Nanobody replacements against an HNH endonuclease signature motif protein from Enterococcus

The target is an HNH endonuclease signature motif containing protein from Enterococcus, and the sequence used may be only one of its domains. HNH proteins are typically enzymes that cut nucleic acids. The site considered here combines a helical stretch, Trp53 to Cys57, with strand residues His64 and Leu81 to Leu83 and nearby loops. It is chemically mixed: acidic at Glu54, Glu56 and Glu88, basic at Lys41, Arg42, Arg69 and Lys113, and greasy at Ile78, Met82 and Leu110.

Target sequence: MDRRGGWNRGKKTGPRKTENRNSLPIGSETVFRGVIHIKTKRGKWEPKHRWLWEQECGPIPDKHIVVFRDGDKNNVVIENLMLVTRHELAILNKKKMLDVPNQYRETAILTGKIMAKSLERGKEIGL

The binder is a nanobody, a single antibody domain that binds mainly through three loops, CDR1 to CDR3. The model finds no reliable placement for the starting design on the target. Below, "the incumbent" is the best design so far.

Starting nanobody: QVQLQESGGGLVQAGGSLRLSCAASGSISSFSRMDWDRQAPGKQRELVATIIYDGDTNYADSVKGRFTISRDNAKNTVYLQMNSLKPEDTAVYYCNANSRRNPYSIEHYWGQGTQVTVSS

Here is the predicted structure of the unmutated complex.
């Protein structure tokens, strides 16, 4: 598998709080509410993990979100990103399945996906 | 299963131009991203140009203003137009692509490469 570095992969630099963020060049980074954001060609600040997903994988499907496999919001590399549905996320949150050490986070997410699939299968066959 | 085949490489004098082609055996409209990479002898492979599903493009700083990536969905072909070539552009150029077939996994496809040699 070839290394596919994003043009701004791994950068954590962003504007100082007092600077006008709209004047910063494309590819600049900042942190907002604990999430790295990147200034895109659209002239907008977007969450870097969502932007990276779209660069690599295409549009994020409806009712999906991009999450971090290891729970580290600063580890923005495509290998650390995965999709969950809003339904899956609701299950994970309601059952507090993500309240685990980071090394178990991906397993918890996959378990939540299995639970969501099982519920949908039960509805399809009337159980 | 998609196969990618590069062509258009060769020997060219500095200042000259080449157009590389990457023909796909299937539809390229399903690809989320297509790239041209290059690898010079003894150097790491580097990303040269990208085109994504909405037509947006990006370039390495070393080639901006000289190289243009484009695609023709009807011909299932991606191009790299290389102008004002320099000896440091000498490398094997690879076409590669990402597919959106499965939202939970990305399939990657690679060409075999085409040699570009720029003489001074």
């Amino acid at each position: 598998m070839d290394r596919r570095g994003g043009w701004n992969r791994g950068k954590k630099t962003g504007p100082r709080k007092t600077e006008n963020r709209n004047s910063l060049p494309i590819g600049s980074e900042t942190v907002f509410r604990g999430v790295i954001h990147i200034k895109t060609k659209r002239g907008k600040w977007e969450p870097k993990h969502r932007w990276l997903w779209e660069q690599e994988c295409g549009p994020i499907p409806d009712k999906h979100i991009v999450v971090f496999r290891d729970g580290d919001k600063n580890n923005v590399v495509i290998e650390n990103l995965m999709l969950v549905t809003r339904h899956e996320l609701a299950i994970l949150n309601k059952k507090k399945m993500l309240d685990v050490p980071n090394q178990y986070r991906e397993t918890a997410i996959l378990t939540g996906k299995i639970m969501a699939k099982s519920l949908e299968r039960g509805k399809e066959i009337g159980l | 299963q998609v196969q990618l085949q590069e062509s258009g490489g060769g020997l060219v004098q500095a200042g000259g131009s080449l157009r590389l082609s990457c023909a796909a055996s299937g539809s390229i409209s399903s690809f989320s991203r297509m790239d041209w990479d290059r690898q010079a002898p003894g150097k790491q492979r580097e990303l040269v140009a990208t085109i994504i599903y909405d037509g947006d493009t990006n370039y390495a700083d070393s080639v901006k203003g000289r190289f243009t990536i484009s695609r023709d969905n009807a011909k299932n072909t991606v191009y790299l137009q290389m102008n004002s070539l320099k000896p440091e552009d000498t490398a094997v150029y690879y076409c590669n692509a990402n597919s959106r077939r499965n939202p939970y996994s990305i399939e990657h496809y690679w060409g075999q490469g085409t040699q570009v040699t720029v003489s001074s």

All structures and outcomes here are computed, not measured; they are plausible but untested.

1. The first mutant carries Tyr53Phe/Asp56Asn/Asn58Gln in CDR2 and Asn96Ser in CDR3. It is predicted to be deleterious, and the starting design remains the incumbent. The replacements remove a hydroxyl and a negative charge, lengthen one amide and shorten another side chain. Neither design has a trustworthy pose, so no contact explains the drop.

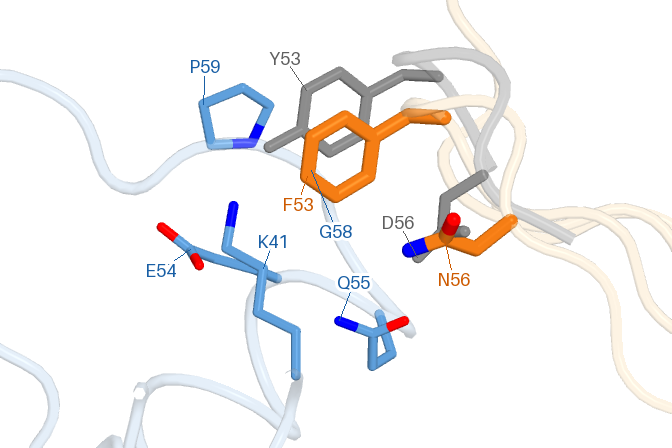
Close-up of Tyr53Phe and Asp56Asn near the target's Lys41, Glu54, Gln55, Gly58 and Pro59, with the old side chain gray, the new one orange and target residues blue. In every panel, a dashed line is a polar contact in that particular model; only those that persist from model to model count as bonds in the text.

2. Arg33His/Asp35Glu in CDR1 is combined with Asn96Phe/Ile106Phe in CDR3. This mutant scores below the incumbent, which is kept. Two aromatic rings enter CDR3 while position 33 loses a full positive charge, but with no dependable pose before or after, the cause stays open.

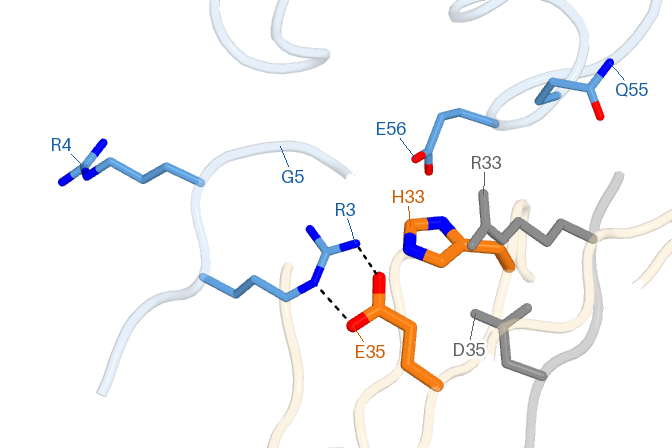
Close-up of Arg33His and Asp35Glu, with the target's Arg3, Arg4, Gly5, Gln55 and Glu56.

3. Asn98Ser is a single replacement in CDR3, trading an amide for a small hydroxyl. Predicted affinity falls, and the incumbent is unchanged. The binding mode is still unresolved, so the result cannot be tied to any lost contact.

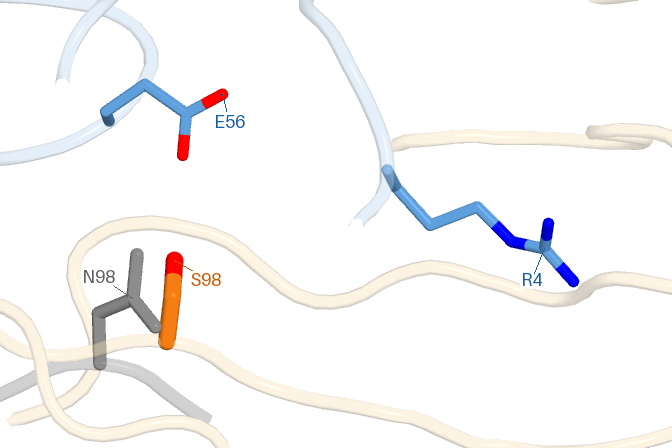
Close-up of Asn98Ser beside the target's Arg4 and Glu56.

4. Tyr53Trp/Asn58Asp in CDR2 joins Pro103Glu in CDR3. The mutant is predicted to be beneficial and becomes the incumbent, now with a confident pose. Trp53 hydrogen-bonds to the backbone of the target's Glu54 and lies against Gly58 and Pro59; Asp58 only grazes Lys41. Glu103 forms a salt bridge with Lys113, hydrogen-bonds to His64, and pairs backbone to backbone with Leu83, though the target's Glu88 is an unfavorable like charge nearby. A negative side chain plausibly suits Lys113, but the three replacements' shares cannot be separated.

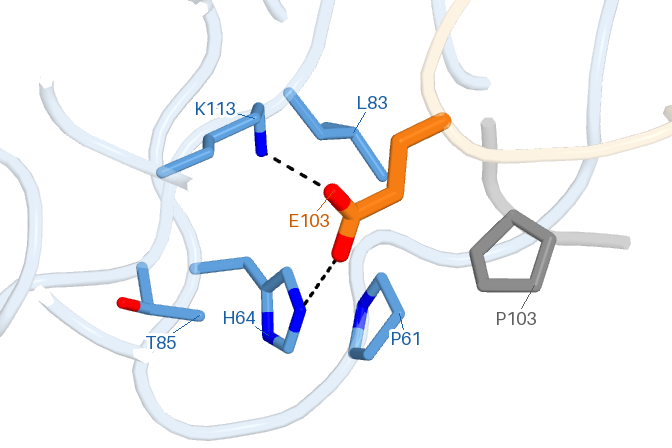
Close-up of Pro103Glu with the target's Pro61, His64, Leu83, Thr85 and Lys113.

5. Ser32Ala in CDR1, Thr50Arg in CDR2 and Ile106Pro/His108Tyr in CDR3 are made together. Computed binding goes up, and all four are carried forward. Ala32 gives up a hydrogen bond to the backbone of the target's Glu56 but still touches Cys57. Pro106 keeps its contacts with Cys57 and Ile78 and adds Glu56, to which Tyr108 now hydrogen-bonds. Arg50 makes no lasting contact. Elsewhere, the binder's Asp54 gains a salt bridge with Arg42, while Asp56 loses one with Lys41 and Glu103 its hydrogen bond to His64. The new contacts at Glu56 may outweigh these losses, though no single replacement can be credited.

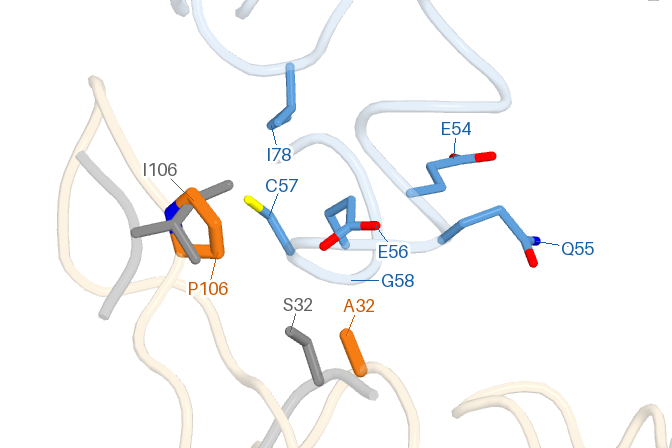
Close-up of Ser32Ala and Ile106Pro around the target's Glu54, Gln55, Glu56, Cys57, Gly58 and Ile78.

6. Asn98Ser is made again, now on the new incumbent. The modelled interaction gets stronger, and the mutant takes over as incumbent. Asn98 had hydrogen-bonded to both the backbone and the side chain of the target's Glu56 and packed against it; Ser98 keeps only the backbone bond. Glu103 regains its hydrogen bond to His64, which may offset the loss. The same replacement scored worse on the starting design, so its value appears to depend on the surrounding sequence.

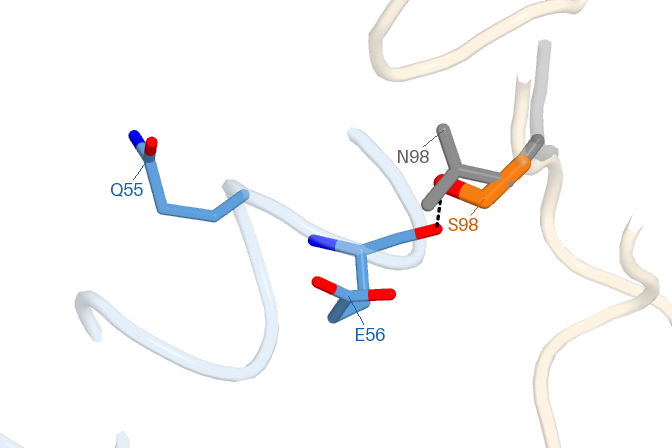
Close-up of Asn98Ser with the target's Gln55 and Glu56.

7. Trp53Phe in CDR2 is paired with Ser98Thr/Glu103Pro in CDR3. Predicted affinity falls sharply, and the incumbent stays. Phe53 still packs near Gly58 and Pro59 but cannot make the indole's hydrogen bond to the Glu54 backbone. Thr98 preserves the bond to the Glu56 backbone. Pro103 loses every contact Glu103 had with His64, Leu83 and Lys113, touching the target's Pro61 instead, and the pose shifts. An uncharged proline cannot replace the salt bridge, a likely factor, but the mutant does not isolate it.

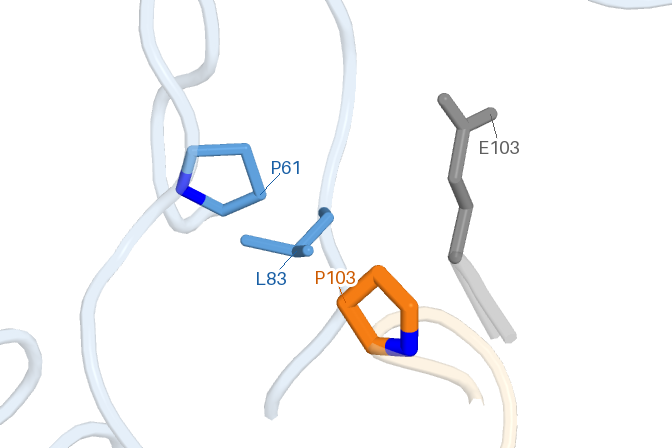
Close-up of Glu103Pro, the old binder laid onto the new pose, with the target's Pro61 and Leu83.

8. Ser99Pro/Arg100Pro/Tyr108Ala all fall in CDR3. The mutant is predicted to be strongly deleterious and is dropped. Arg100 had packed on the target's Trp53 and Cys57, whereas Pro100 only brushes Cys57. Ala108 has no hydroxyl to hydrogen-bond with Glu56. As the pose moves, Arg50 gains a salt bridge with Glu56 but comes near the like-charged Arg3, and both Ser98's bond to the Glu56 backbone and Glu103's to His64 disappear. Losing larger, polar side chains probably contributes, in unknown proportions.

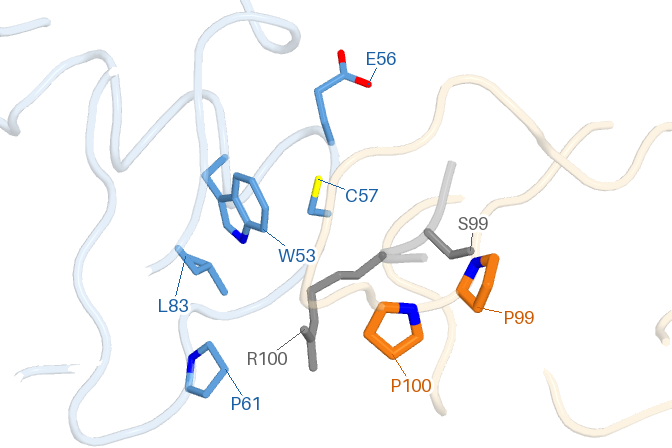
Close-up of Arg100Pro and Ser99Pro with the target's Trp53, Glu56, Cys57, Pro61 and Leu83.

9. Arg33Leu in CDR1, Asp58Leu in CDR2 and Tyr108Asp in CDR3 are combined. Computed binding goes far down, so the incumbent holds. In the incumbent, Arg33 forms a salt bridge with the target's Glu56, Tyr108 hydrogen-bonds to that same residue, and Asp58 hydrogen-bonds to and packs on Trp7. The mutant has no reliable pose. Leucine cannot replace a charge at position 33, and aspartate at 108 would bring a negative charge toward Glu56; either could hurt.

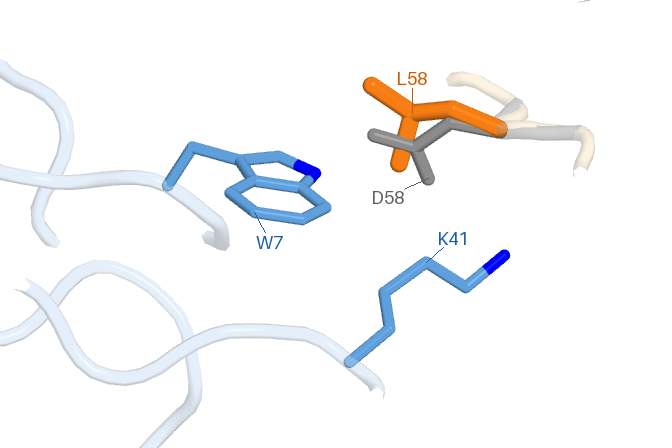
Close-up of Asp58Leu, the variant laid onto the earlier design's pose, with the target's Trp7 and Lys41.

10. Arg33Lys in CDR1, Trp53Phe in CDR2 and Glu103Pro/Tyr104Leu in CDR3 form the next mutant. It scores far below the incumbent, which remains in place, and its pose is no longer dependable. Lys33 keeps the positive charge, but Leu104 lacks the aromatic ring that packs on the target's Met82, Leu110 and Lys113, and Pro103 again removes a negative charge facing Lys113. The loss of that charge is a plausible contributor, not a proven one.

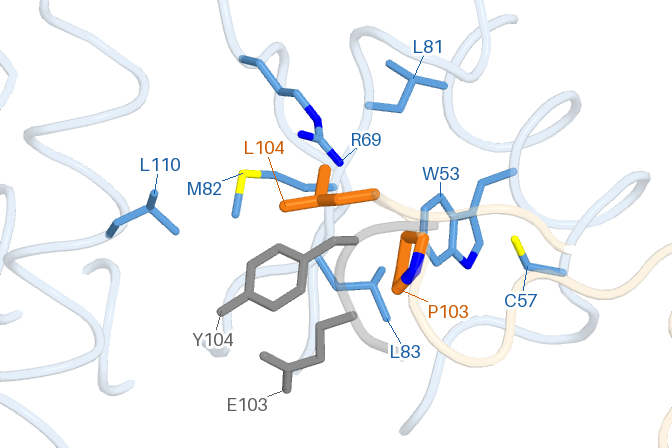
Close-up of Glu103Pro and Tyr104Leu, the variant laid onto the earlier design's pose, with the target's Trp53, Cys57, Arg69, Leu81, Met82, Leu83 and Leu110.

11. Asp58Thr in CDR2 is made with Ser99Thr/Tyr104Arg/Ser105Arg in CDR3. The mutant is predicted to be neutral, and the incumbent is retained. Thr58 loses the contacts with the target's Trp7, and Arg105 sits near the like-charged Arg69. Yet Arg104 keeps its backbone hydrogen bond to Arg69 and packs on Met82 and Leu110, while Arg100 newly reaches Leu83. Arginine's long side chain may explain how the packing at 104 survives; gains and losses seem to balance.

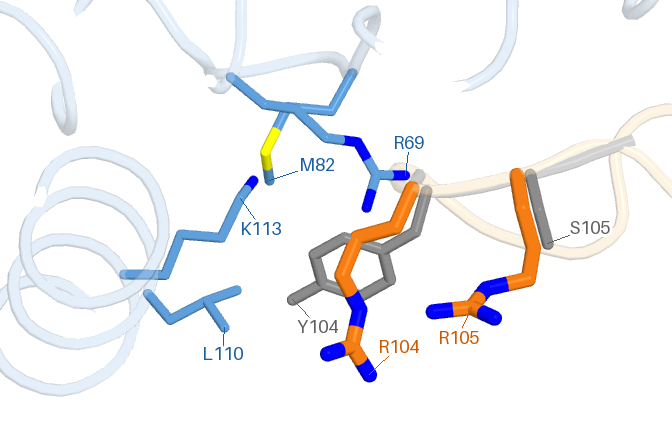
Close-up of Tyr104Arg and Ser105Arg with the target's Arg69, Met82, Leu110 and Lys113.

12. Asp54Asn, in CDR2, swaps a negative side chain for a neutral one of similar size. Predicted affinity is essentially unchanged, and the incumbent stays. Both versions make only marginal contact with the target's Arg42, so the charge probably matters little here.

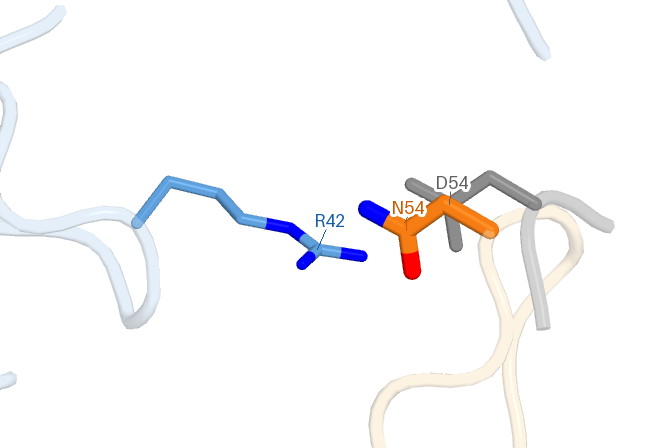
Close-up of Asp54Asn beside the target's Arg42.

13. Ile52Pro/Thr57Lys in CDR2 accompanies Ser98His/Tyr104Asp in CDR3. The mutant is predicted to be highly deleterious, leaving the incumbent in place, and the confident pose is lost. Thr57 had made a backbone hydrogen bond to the target's Lys41, Ser98 one to the backbone of Glu56, and Tyr104 had packed on Met82, Leu110 and Lys113. A small charged aspartate is a poor match for the greasy part of that patch, one likely reason among several.

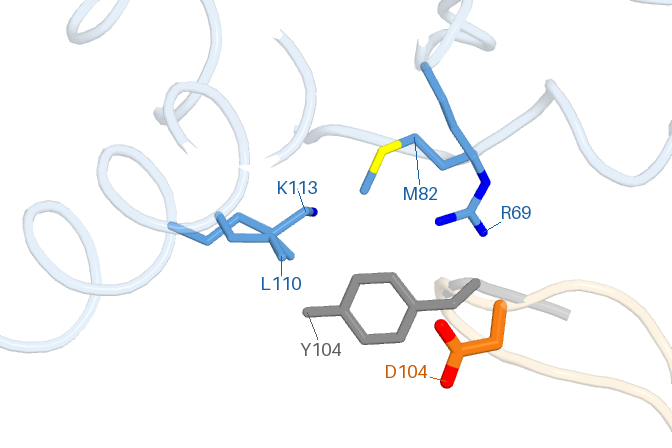
Close-up of Tyr104Asp with the target's Arg69, Met82, Leu110 and Lys113.

14. Arg33His in CDR1 joins Ser98Tyr/Arg100Met/Glu103Met in CDR3. The modelled interaction becomes much weaker, and the incumbent is kept. No trustworthy pose remains. Methionine at 103 is uncharged and cannot form the salt bridge with the target's Lys113, while histidine at 33 is at best a weaker positive partner for Glu56. Lost charge pairing fits the result, without showing which replacement dominates.

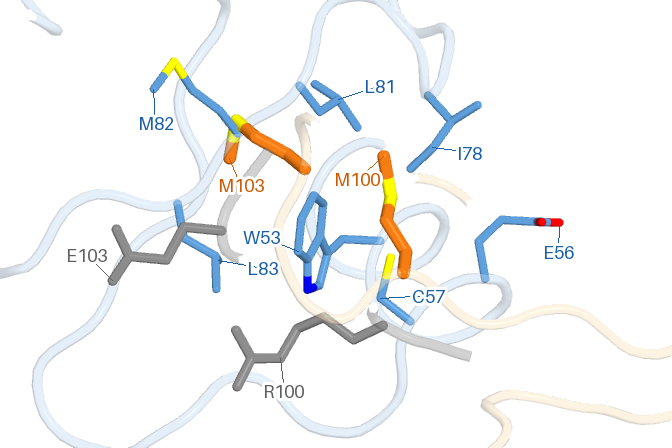
Close-up of Glu103Met and Arg100Met, the variant laid onto the earlier design's pose, with the target's Trp53, Glu56, Cys57, Ile78, Leu81, Met82 and Leu83.

15. Glu103Pro is tested alone in CDR3. Predicted affinity drops by a large margin, and the incumbent stands. The contacts with the target's His64, Leu83 and Lys113 vanish, Pro103 rests on Pro61, and the pose shifts. Tyr104 trades its backbone bond to Arg69 for one to His64, and Arg100 leaves Trp53 and Cys57 for Gly58. With nothing else changed, this replacement alone accounts for the loss, probably in part because proline has no charge to offer Lys113.

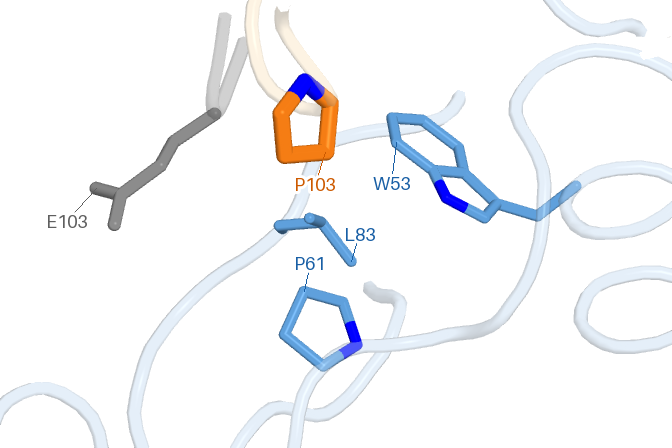
Close-up of Glu103Pro, the old binder laid onto the new pose, with the target's Trp53, Pro61 and Leu83.

16. Arg33Tyr in CDR1, Asp56Ser in CDR2 and Ser99Gly in CDR3 make up this mutant. It is predicted to be deleterious, and the incumbent is not replaced. Tyr33 merely skims the target's Gln55 instead of forming Arg33's salt bridge with Glu56. Position 56 has no lasting contact in either version, and position 99 touches the target only lightly in both. Hydrogen bonds from Trp53, Thr57 and Glu103 also go. The missing positive charge at 33 is the likeliest visible cause, though the replacements were not separated.

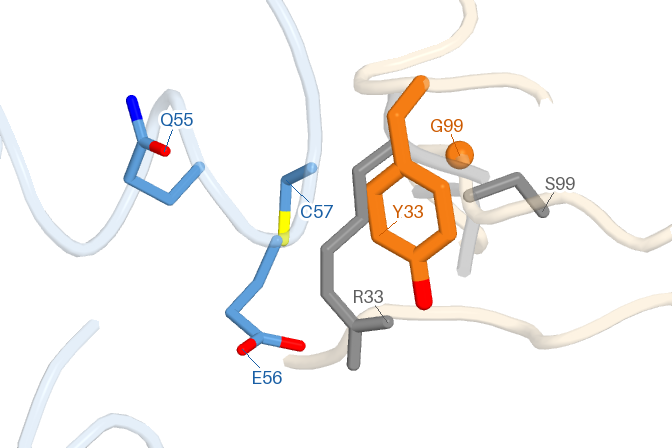
Close-up of Arg33Tyr and Ser99Gly with the target's Gln55, Glu56 and Cys57.

The overall best is therefore the mutant from paragraph 6, which carries Ser32Ala/Thr50Arg/Tyr53Trp/Asn58Asp/Asn98Ser/Pro103Glu/Ile106Pro/His108Tyr. It is predicted to be far better than the starting design, with a confident interface.

Final nanobody: QVQLQESGGGLVQAGGSLRLSCAASGSISSFARMDWDRQAPGKQRELVARIIWDGDTDYADSVKGRFTISRDNAKNTVYLQMNSLKPEDTAVYYCNASSRRNEYSPEYYWGQGTQVTVSS

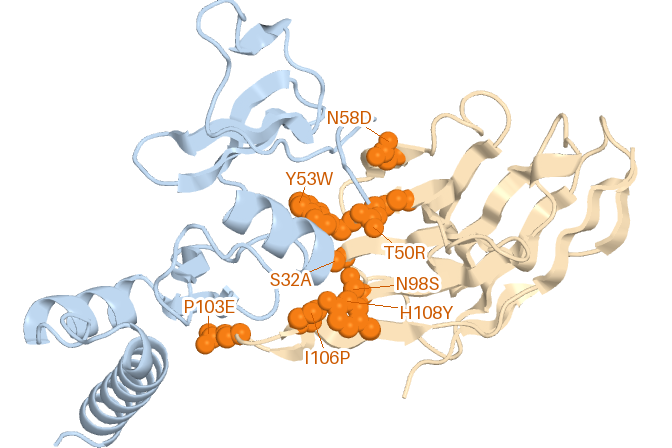
The whole final complex, target pale blue and binder pale orange, with the side chains that differ from the start as orange spheres.

What the predictions favor is a binder that matches this site's mixed chemistry. Position 103 has the clearest evidence: it wants a negative side chain facing the target's Lys113 and His64, and proline there is costly even by itself. Position 33 appears to want a positive charge for Glu56; histidine, leucine and tyrosine all appear in losing mutants, while lysine was tried only alongside the harmful Glu103Pro, so it remains unjudged.

At position 53, tryptophan offers both packing on Gly58 and Pro59 and a hydrogen bond, though phenylalanine was never tested alone on the confident pose. Position 104 favors a side chain large enough to cover Met82 and Leu110: tyrosine works and arginine is tolerated, while leucine and aspartate appear only in failing combinations. Around Glu56, a small hydroxyl at 98 and tyrosine at 108 fit the best model, and adding negative charge looks unwise.

Positions 54 and 58 look more forgiving, since asparagine at 54 and, within a group, threonine at 58 cost nothing overall. The main things to avoid are proline at 103 and giving up the charges that face Lys113 and Glu56.